Biochemist: The target is ribosomal RNA small subunit methyltransferase E, with this sequence: MQLFYAPAIDKEQSTFTFDKDESKHIIRVLRKKEGDILFVTNGRGTLFETRISLASDRSCLTDIVGYTDKEQTPFRLHLAVAPTKMNERYEWFLEKATEIGIHEITPIICDHSERKVVKTERFEKIIQSAMKQSLQLHLPQLNEPITLKEFLKQDHQGALYIAHCEDDQTKELLKNKIQPQENYLLLVGPEGDFSPVEIKIALEKGFKPVSLGHTRLRTETAALVACHSFVFANE

The starting design is a minibinder: MSFKERVLELFEEVREEQPDVSREKKKENVEILGDLLEGAKDREEVADIARRAAFHFSRKFGEEFSRRLEEFARRQ

Predicted starting complex, target first:
């Protein structure tokens, strides 16, 4: 099944028109014709079944013939992950975390981050593409970049964790802390780790220190391992 | 002088008469029909595509446009 994404597709309408870029792809590359079925998600849990009524490579017109809703999972996973030095590593994380089923991602700018300015336009496209390729109906939420200090001022609910490398603290393995069917927030720091001040503030805000294993992991690896740990605990 | 151009003009005229639709949406609908007609090979196909596009945008518009198109065709 090939899945299309259109945030504006509407249950209250009987027809839907694909934009020019999608229309070109549908007709010229996929070679679809009148009467063919196209599956479309709004990214908010609805799968629409559409039937091509007029096959134009500039404006593919369809009838909406039905839709189904998929309920959200009984847990929510939010990772707040520092941008990596190389965008490609962060983009890999976004893609794979989306495939695994993450719900929310926040780029957090930390004291030891090498990059203080992050553009998210490309990140959004990567997440959308990964959602379609993994046949998911809910688009992960990508928040605007924010400093960790500002992020920690916000009110956060649920099971709160911080993955840091400081040797002087007693940490438990994340796998031993996870309770199923909760809302989770985990902080993952930059290559240079969180600063002592950042760790102190997070602990004061109720974040619990955790370990992801006995080996040192790169930021993007740590984030993905954590992502899977939460999802696997809820299988 | 092409049949496509005359049908497109009629479509635009009838669309402008519809009070429930924004000017911007009406303009978009006309542009979509223009794109659709580029592939049409003869008068029959042009008329068929235009009727179906009108119904795609709304039943009321499709009904009125179809009626006007039939009248137009009879006078030819």
């Amino acid at each position: 099944m090939q899945l299309f994404y259109a945030p504006a597709i509407d249950k209250e309408q009987s027809t839907f028109t694909f934009d020019k870029d999608e229309s070109k792809h549908i007709i010229r590359v996929l070679r679809k014709k009148e009467g063919d079925i196209l599956f479309v998600t709004n990214g908010r849990g609805t799968l629409f079944e559409t039937r091509i009524s007029l096959a134009s490579d500039r404006s593919c017109l369809t009838d909406i013939v039905g839709y189904t809703d998929k309920e959200q999972t009984p847990f929510r996973l939010h990772l707040a992950v520092a941008p990596t030095k190389m965008n490609e590593r962060y983009e890999w994380f976004l893609e794979k975390a989306t495939e695994i089923g993450i719900h929310e991602i926040t780029p957090i700018i930390c004291d030891h981050s090498e990059r203080k300015v992050v553009k998210t336009e490309r990140f959004e496209k990567i997440i959308q593409s990964a959602m379609k390729q993994s046949l998911q109906l809910h688009l992960p939420q990508l928040n605007e970049p924010i400093t960790l200090k500002e992020f920690l001022k916000q009110d956060h609910q649920g099971a709160l964790y911080i993955a840091h490398c400081e040797d002087d603290q007693t940490k438990e393995l994340l796998k031993n802390k996870i309770q199923p069917q909760e809302n989770y927030l985990l902080l993952v720091g930059p290559e240079g780790d969180f600063s002592p001040v950042e760790i102190k503030i997070a602990l004061e805000k109720g974040f619990k220190p955790v370990s992801l294993g006995h080996t040192r992991l790169r930021t993007e690896t740590a984030a993905l391992v954590a992502c899977h740990s939460f999802v696997f605990a809820n299988e | 002088m092409s049949f496509k151009e005359r049908v497109l003009e009629l479509f635009e005229e009838v669309r402008e008469e519809q009070p429930d639709v924004s000017r911007e949406k009406k303009k978009e609908n006309v542009e979509i029909l223009g794109d659709l007609l580029e592939g049409a090979k003869d008068r029959e196909e042009v008329a068929d595509i235009a009727r179906r596009a009108a119904f795609h945008f709304s039943r009321k518009f499709g009904e009125e446009f179809s009626r006007r198109l039939e009248e137009f065709a009879r006078r030819q």

Structural biologist: Every structure and outcome here is computed, so each verdict rests on a predicted interface and none on an assay.

Biochemist: The first round is A53F+H56N, in the binder's third helix. Ala53 only grazes the target's Leu54 and Leu61, while His56 rests against its Thr15 and Leu61 and hydrogen-bonds to Thr15 and Thr17. Should we expect the binder to improve?

Structural biologist: No, expect a decline. The variant has no reliable predicted placement on the target. Phenylalanine may be too bulky for alanine's space, and asparagine may not reach as far as the histidine ring, but either could be responsible. We keep the starting design.

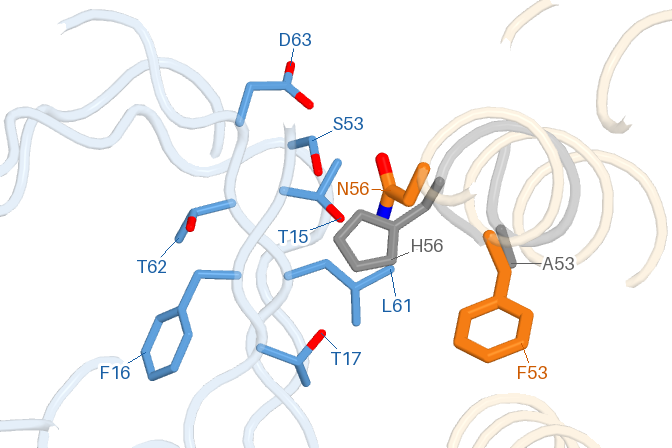
A53F and H56N near the target's Thr15, Thr17 and Leu61, with old side chains in gray, new ones in orange and target residues in blue. Throughout, dashed lines are the polar contacts of just the one model drawn; only those that persist from model to model count as bonds in the text.

Biochemist: Next is L36V+D42S. The binder's Leu36, in the second helix, lies against the target's Leu54, Ser56 and Leu61, and Asp42 sits in a loop with no lasting target contact. Does it now bind more or less avidly?

Structural biologist: Much more avidly, the prediction says, and both substitutions carry forward. Val36 touches the target's Ser56 and Leu61, and Ser42 stays clear. The binder's Asp35 gains a hydrogen bond to the target's Ser59, although its Glu38 loses a salt bridge with the target's Arg58. The smaller valine may let the helix settle differently, but I cannot separate its effect from the loop change.

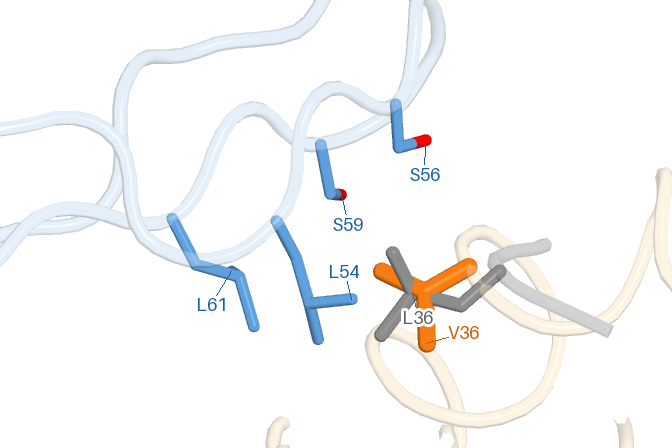
L36V beside the target's Leu54, Ser56, Ser59 and Leu61.

Biochemist: The binder's Asp35 and Glu38 both lean on Arg58 in a target loop, and Asp35 has that bond to Ser59. Does D35Q+E38Q help or hurt?

Structural biologist: It hurts badly in the prediction, so we drop it. Gln38 hydrogen-bonds to Arg58, but Gln35 only brushes Arg58 and Ser59. The binder's Val36 also loses the target's Leu61, and His56 loses its backbone hydrogen bond with the target's Thr15. Glutamine may be too long at 35, and removing two negative charges beside an arginine could also cost something.

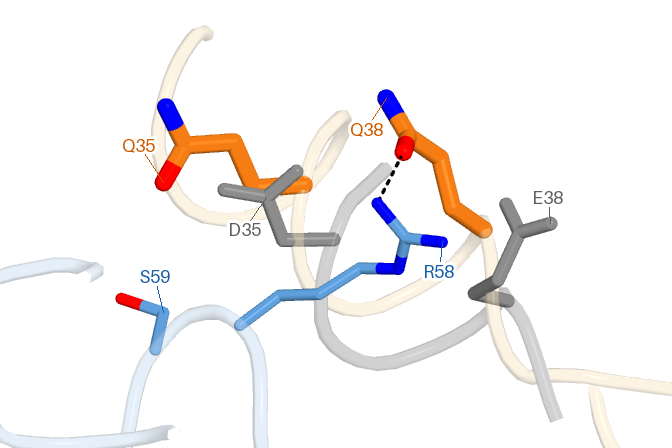
D35Q and E38Q beside the target's Arg58 and Ser59.

Biochemist: Then D35N+A47V. The binder's Asp35 again starts against the target's Arg58 and Ser59, and Ala47, in the third helix, has no regular partner on the target. Does this make a better binder?

Structural biologist: Yes, it is predicted to, and this becomes the best design so far. Asn35 keeps both the Arg58 contact and the Ser59 hydrogen bond, while Val47 stays off the target. Asparagine is about aspartate's size, so length seems to matter more than charge at 35. The contacts do not explain the gain or show which substitution supplies it.

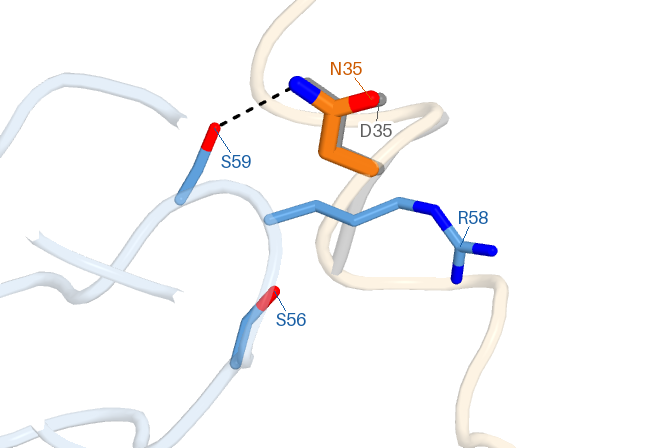
D35N beside the target's Ser56, Arg58 and Ser59.

Biochemist: The binder's Arg52, in the third helix, forms a salt bridge with the target's Glu34, hydrogen-bonds to its Ser53 backbone and lies along its Leu54. Our Glu38 still touches the target's Arg58. How would binding shift with E38M+R52S?

Structural biologist: It would likely weaken sharply, so the pair is discarded. The prediction cannot place this binder with confidence. Serine has neither the reach nor the charge to replace arginine, which is a plausible cause, though methionine also removes an acid near Arg58.

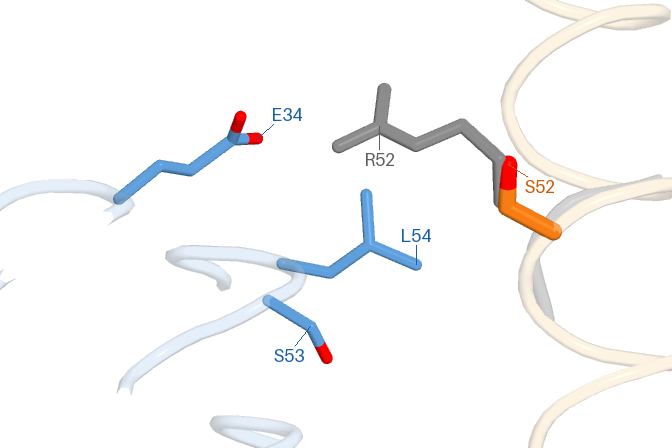
R52S near the target's Glu34, Ser53 and Leu54, with the variant laid onto the earlier design's pose.

Biochemist: The binder's Glu70, in the fourth helix, makes no consistent contact with the target. What's the verdict on E70D?

Structural biologist: Indifferent, with no real change in predicted binding. Asp70 is also out of contact, and shortening an acid away from the interface presumably matters little. Glu70 stays.

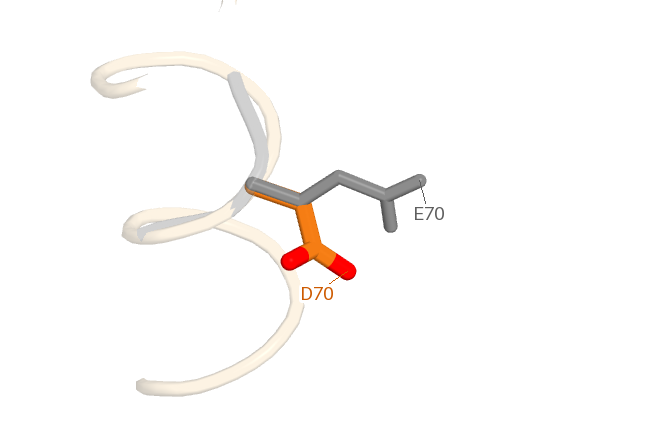
E70D, with no target residue close enough to be drawn.

Biochemist: The binder's Val36 touches the target's Ser56 and Leu61. Our His56 now nestles against its Thr15, Phe16 and Leu61, with hydrogen bonds to Thr15 and Thr17. If we introduce V36H+H56T, should we expect an improvement?

Structural biologist: No, expect a steep decline, and we keep neither. No dependable arrangement of the complex emerges. Histidine at 36 brings a larger, polar ring to a leucine surface, and threonine at 56 is probably too short to span those strand residues. Either could be enough.

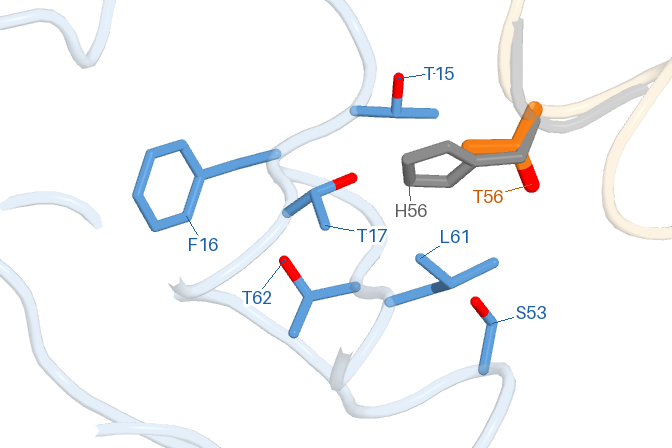
H56T near the target's Thr15, Phe16, Thr17 and Leu61, with the variant laid onto the earlier design's pose.

Biochemist: E38L+A53L changes the binder's Glu38, against the target's Arg58, and Ala53, at the fringe of its Leu54 and Leu61. More or less avid binding?

Structural biologist: Far less avid, by prediction, with the binder's position left uncertain. We drop it. Both larger residues tried at 53 appear in losing pairs, which suggests little room there, but leucine at 38 also gives Arg58 no polar partner.

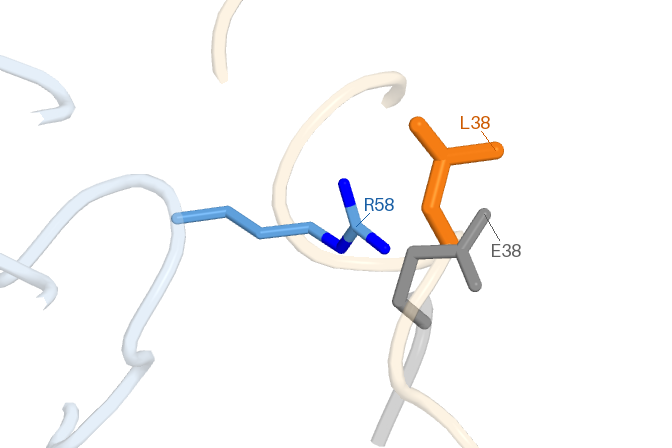
E38L beside the target's Arg58.

Biochemist: And E38Y+R52L? That replaces the binder's Glu38, beside the target's Arg58, and Arg52, which engages its Glu34, Ser53 and Leu54. Help or hurt?

Structural biologist: It is predicted to hurt a great deal, and it is not kept. The complex again has no trustworthy geometry. Leucine could in principle cover Leu54, but its side chain offers no salt bridge or hydrogen bond. The tyrosine may share the blame.

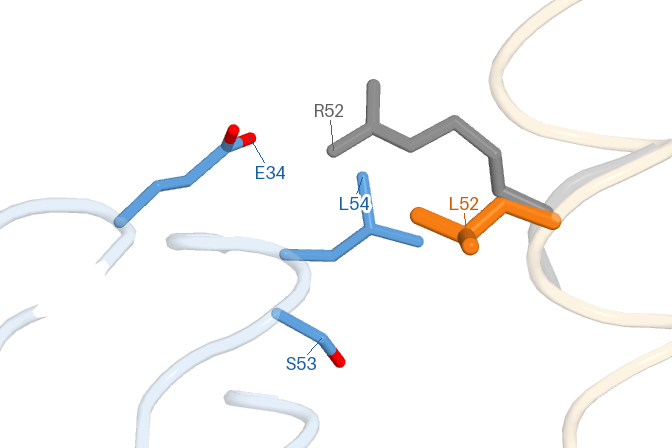
R52L near the target's Glu34, Ser53 and Leu54, with the variant laid onto the earlier design's pose.

Biochemist: The binder's Ile49, in the third helix, rests on the target's Leu54, and Val36 on its Ser56 and Leu61. Does V36R+I49L make a better binder?

Structural biologist: No, a much worse one in the model, which finds no convincing way to dock it. We set it aside. I suspect the long, charged arginine suits the patch around Leu61 poorly, though this pair cannot clear the leucine at 49.

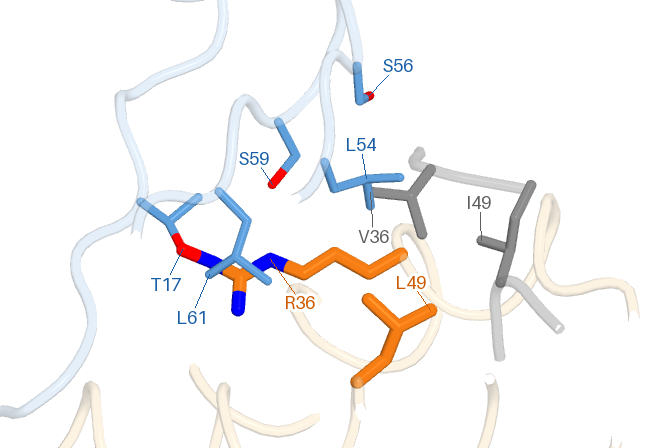
V36R and I49L near the target's Leu54, Ser56 and Leu61.

Biochemist: How would binding shift with I49R alone, again replacing the binder's isoleucine against the target's Leu54?

Structural biologist: It is predicted to strengthen, making this the best design so far. Arg49 still lies against Leu54, and the binder's Val36 trades its contact with the target's Ser56 for one with Leu54. Arginine's hydrocarbon stem can probably cover the leucine while its charged tip stays in water. No new salt bridge appears, so the gain may come from a small repacking.

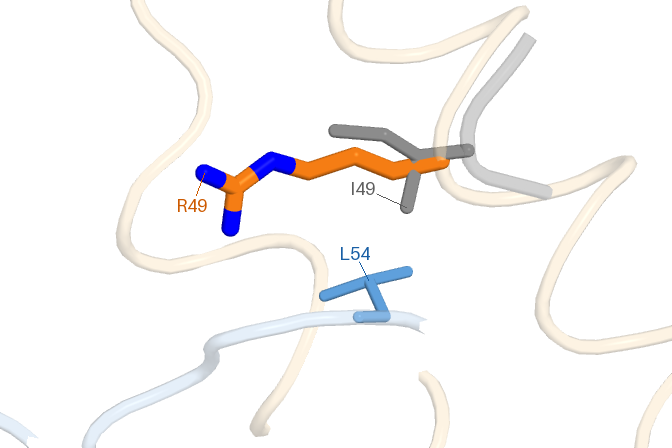
I49R beside the target's Leu54.

Biochemist: The binder's Arg15, in the first helix, has no persistent contact with the target. What's the verdict on R15Y?

Structural biologist: Indifferent, as modelled binding stays about the same. Tyr15 finds no partner either, so its ring presumably has nothing to contribute. We keep Arg15.

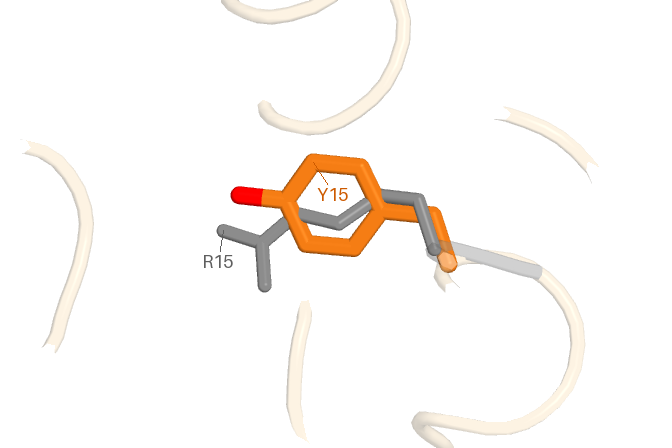
R15Y, with no target residue near enough to show.

Biochemist: The binder's Val47 also sits off the interface. Should we expect V47L to improve things?

Structural biologist: No, expect no meaningful change. Leu47 does not engage the target either, and the position seems to accept either hydrophobic side chain. Val47 stays.

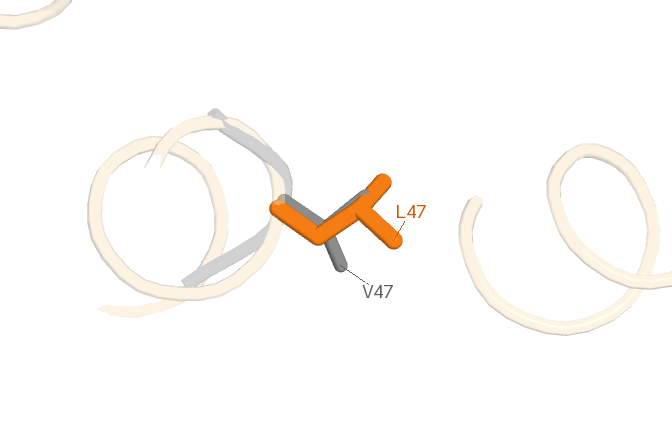
V47L, with no target residue within drawing range.

Biochemist: The binder's Ile32, in the second helix, touches the target's Thr17, and Arg52 still holds its Glu34, Ser53 and Leu54. After I32A+R52E, is binding more or less avid?

Structural biologist: Much less avid, it is predicted, and no credible bound arrangement remains. We keep neither substitution. Glutamate at 52 would put a negative charge near Glu34, likely turning attraction into repulsion, while alanine at 32 would shrink the contact with Thr17. Every replacement of Arg52 has fared badly, though always with a second substitution.

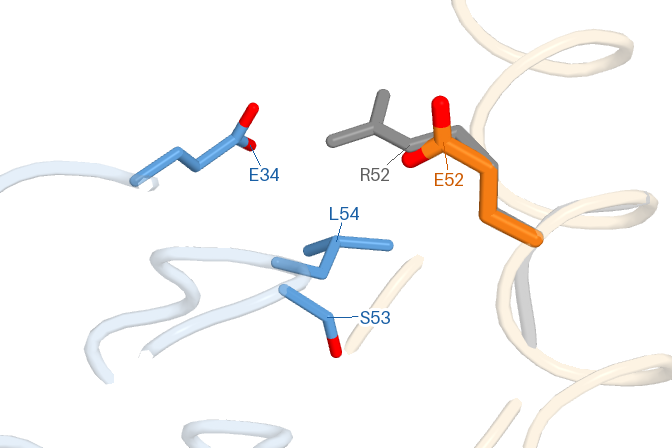
R52E near the target's Glu34, Ser53 and Leu54, with the variant laid onto the earlier design's pose.

Biochemist: The binder's Arg49 lies along the target's Leu54. Does R49L help or hurt?

Structural biologist: It hurts predicted binding, so Arg49 stays. Leu49 still touches Leu54, so the contacts alone do not explain the loss. Arginine outperforms both isoleucine and leucine here, suggesting that length, flexibility or charge counts for more than extra hydrophobicity.

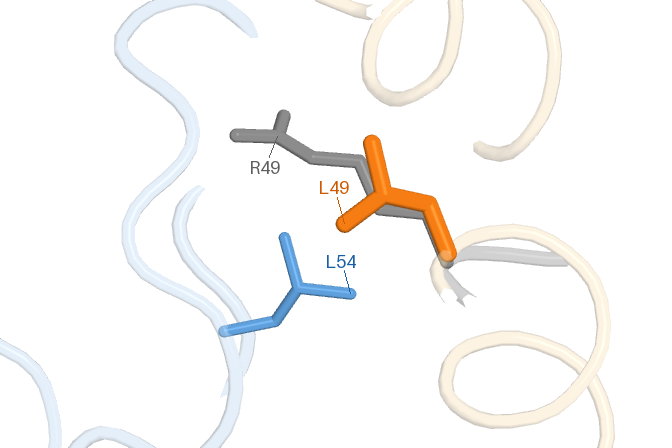
R49L beside the target's Leu54.

Biochemist: Which design is best overall?

Structural biologist: The one carrying D35N+L36V+D42S+A47V+I49R. Its interface is confidently modelled, and it is predicted to bind far better than the start. Its sequence is: MSFKERVLELFEEVREEQPDVSREKKKENVEILGNVLEGAKSREEVVDRARRAAFHFSRKFGEEFSRRLEEFARRQ

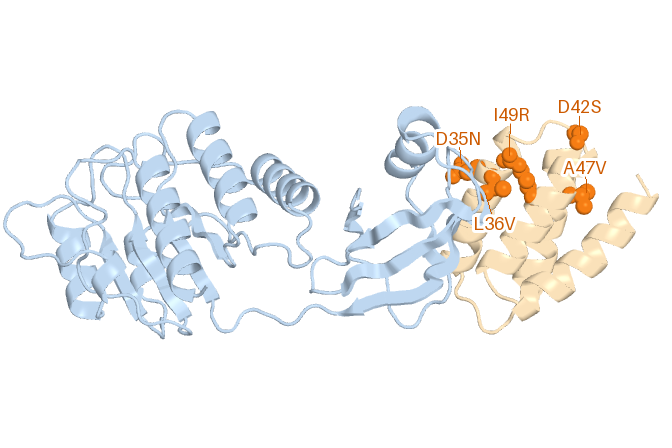
The whole final complex, with the target in pale blue, the binder in pale orange and side chains that differ from the start as orange spheres.

Biochemist: So what does this target want from a binder?

Structural biologist: The predictions favor the binder's second and third helices covering the target's Leu54 and Leu61, with polar contacts around them. That means a compact hydrophobic valine at 36 against both leucines, and arginine at 49 along Leu54. They favor arginine at 52 for the target's Glu34 and Ser53 backbone, histidine at 56 for its Thr15, Phe16 and Thr17, and isoleucine at 32 against Thr17. Facing the target's loop, they favor a short hydrogen-bonding residue such as asparagine at 35 for Ser59, and glutamate at 38 beside Arg58.

They argue against large polar residues at 36, bulk at 53, glutamine at 35, leucine at 49 and replacing Glu38, Arg52 or His56. Apart from the preference at 49, these lessons come from paired substitutions and are less certain for any one position. The single changes away from the interface, at binder positions 15, 47 and 70, make little predicted difference.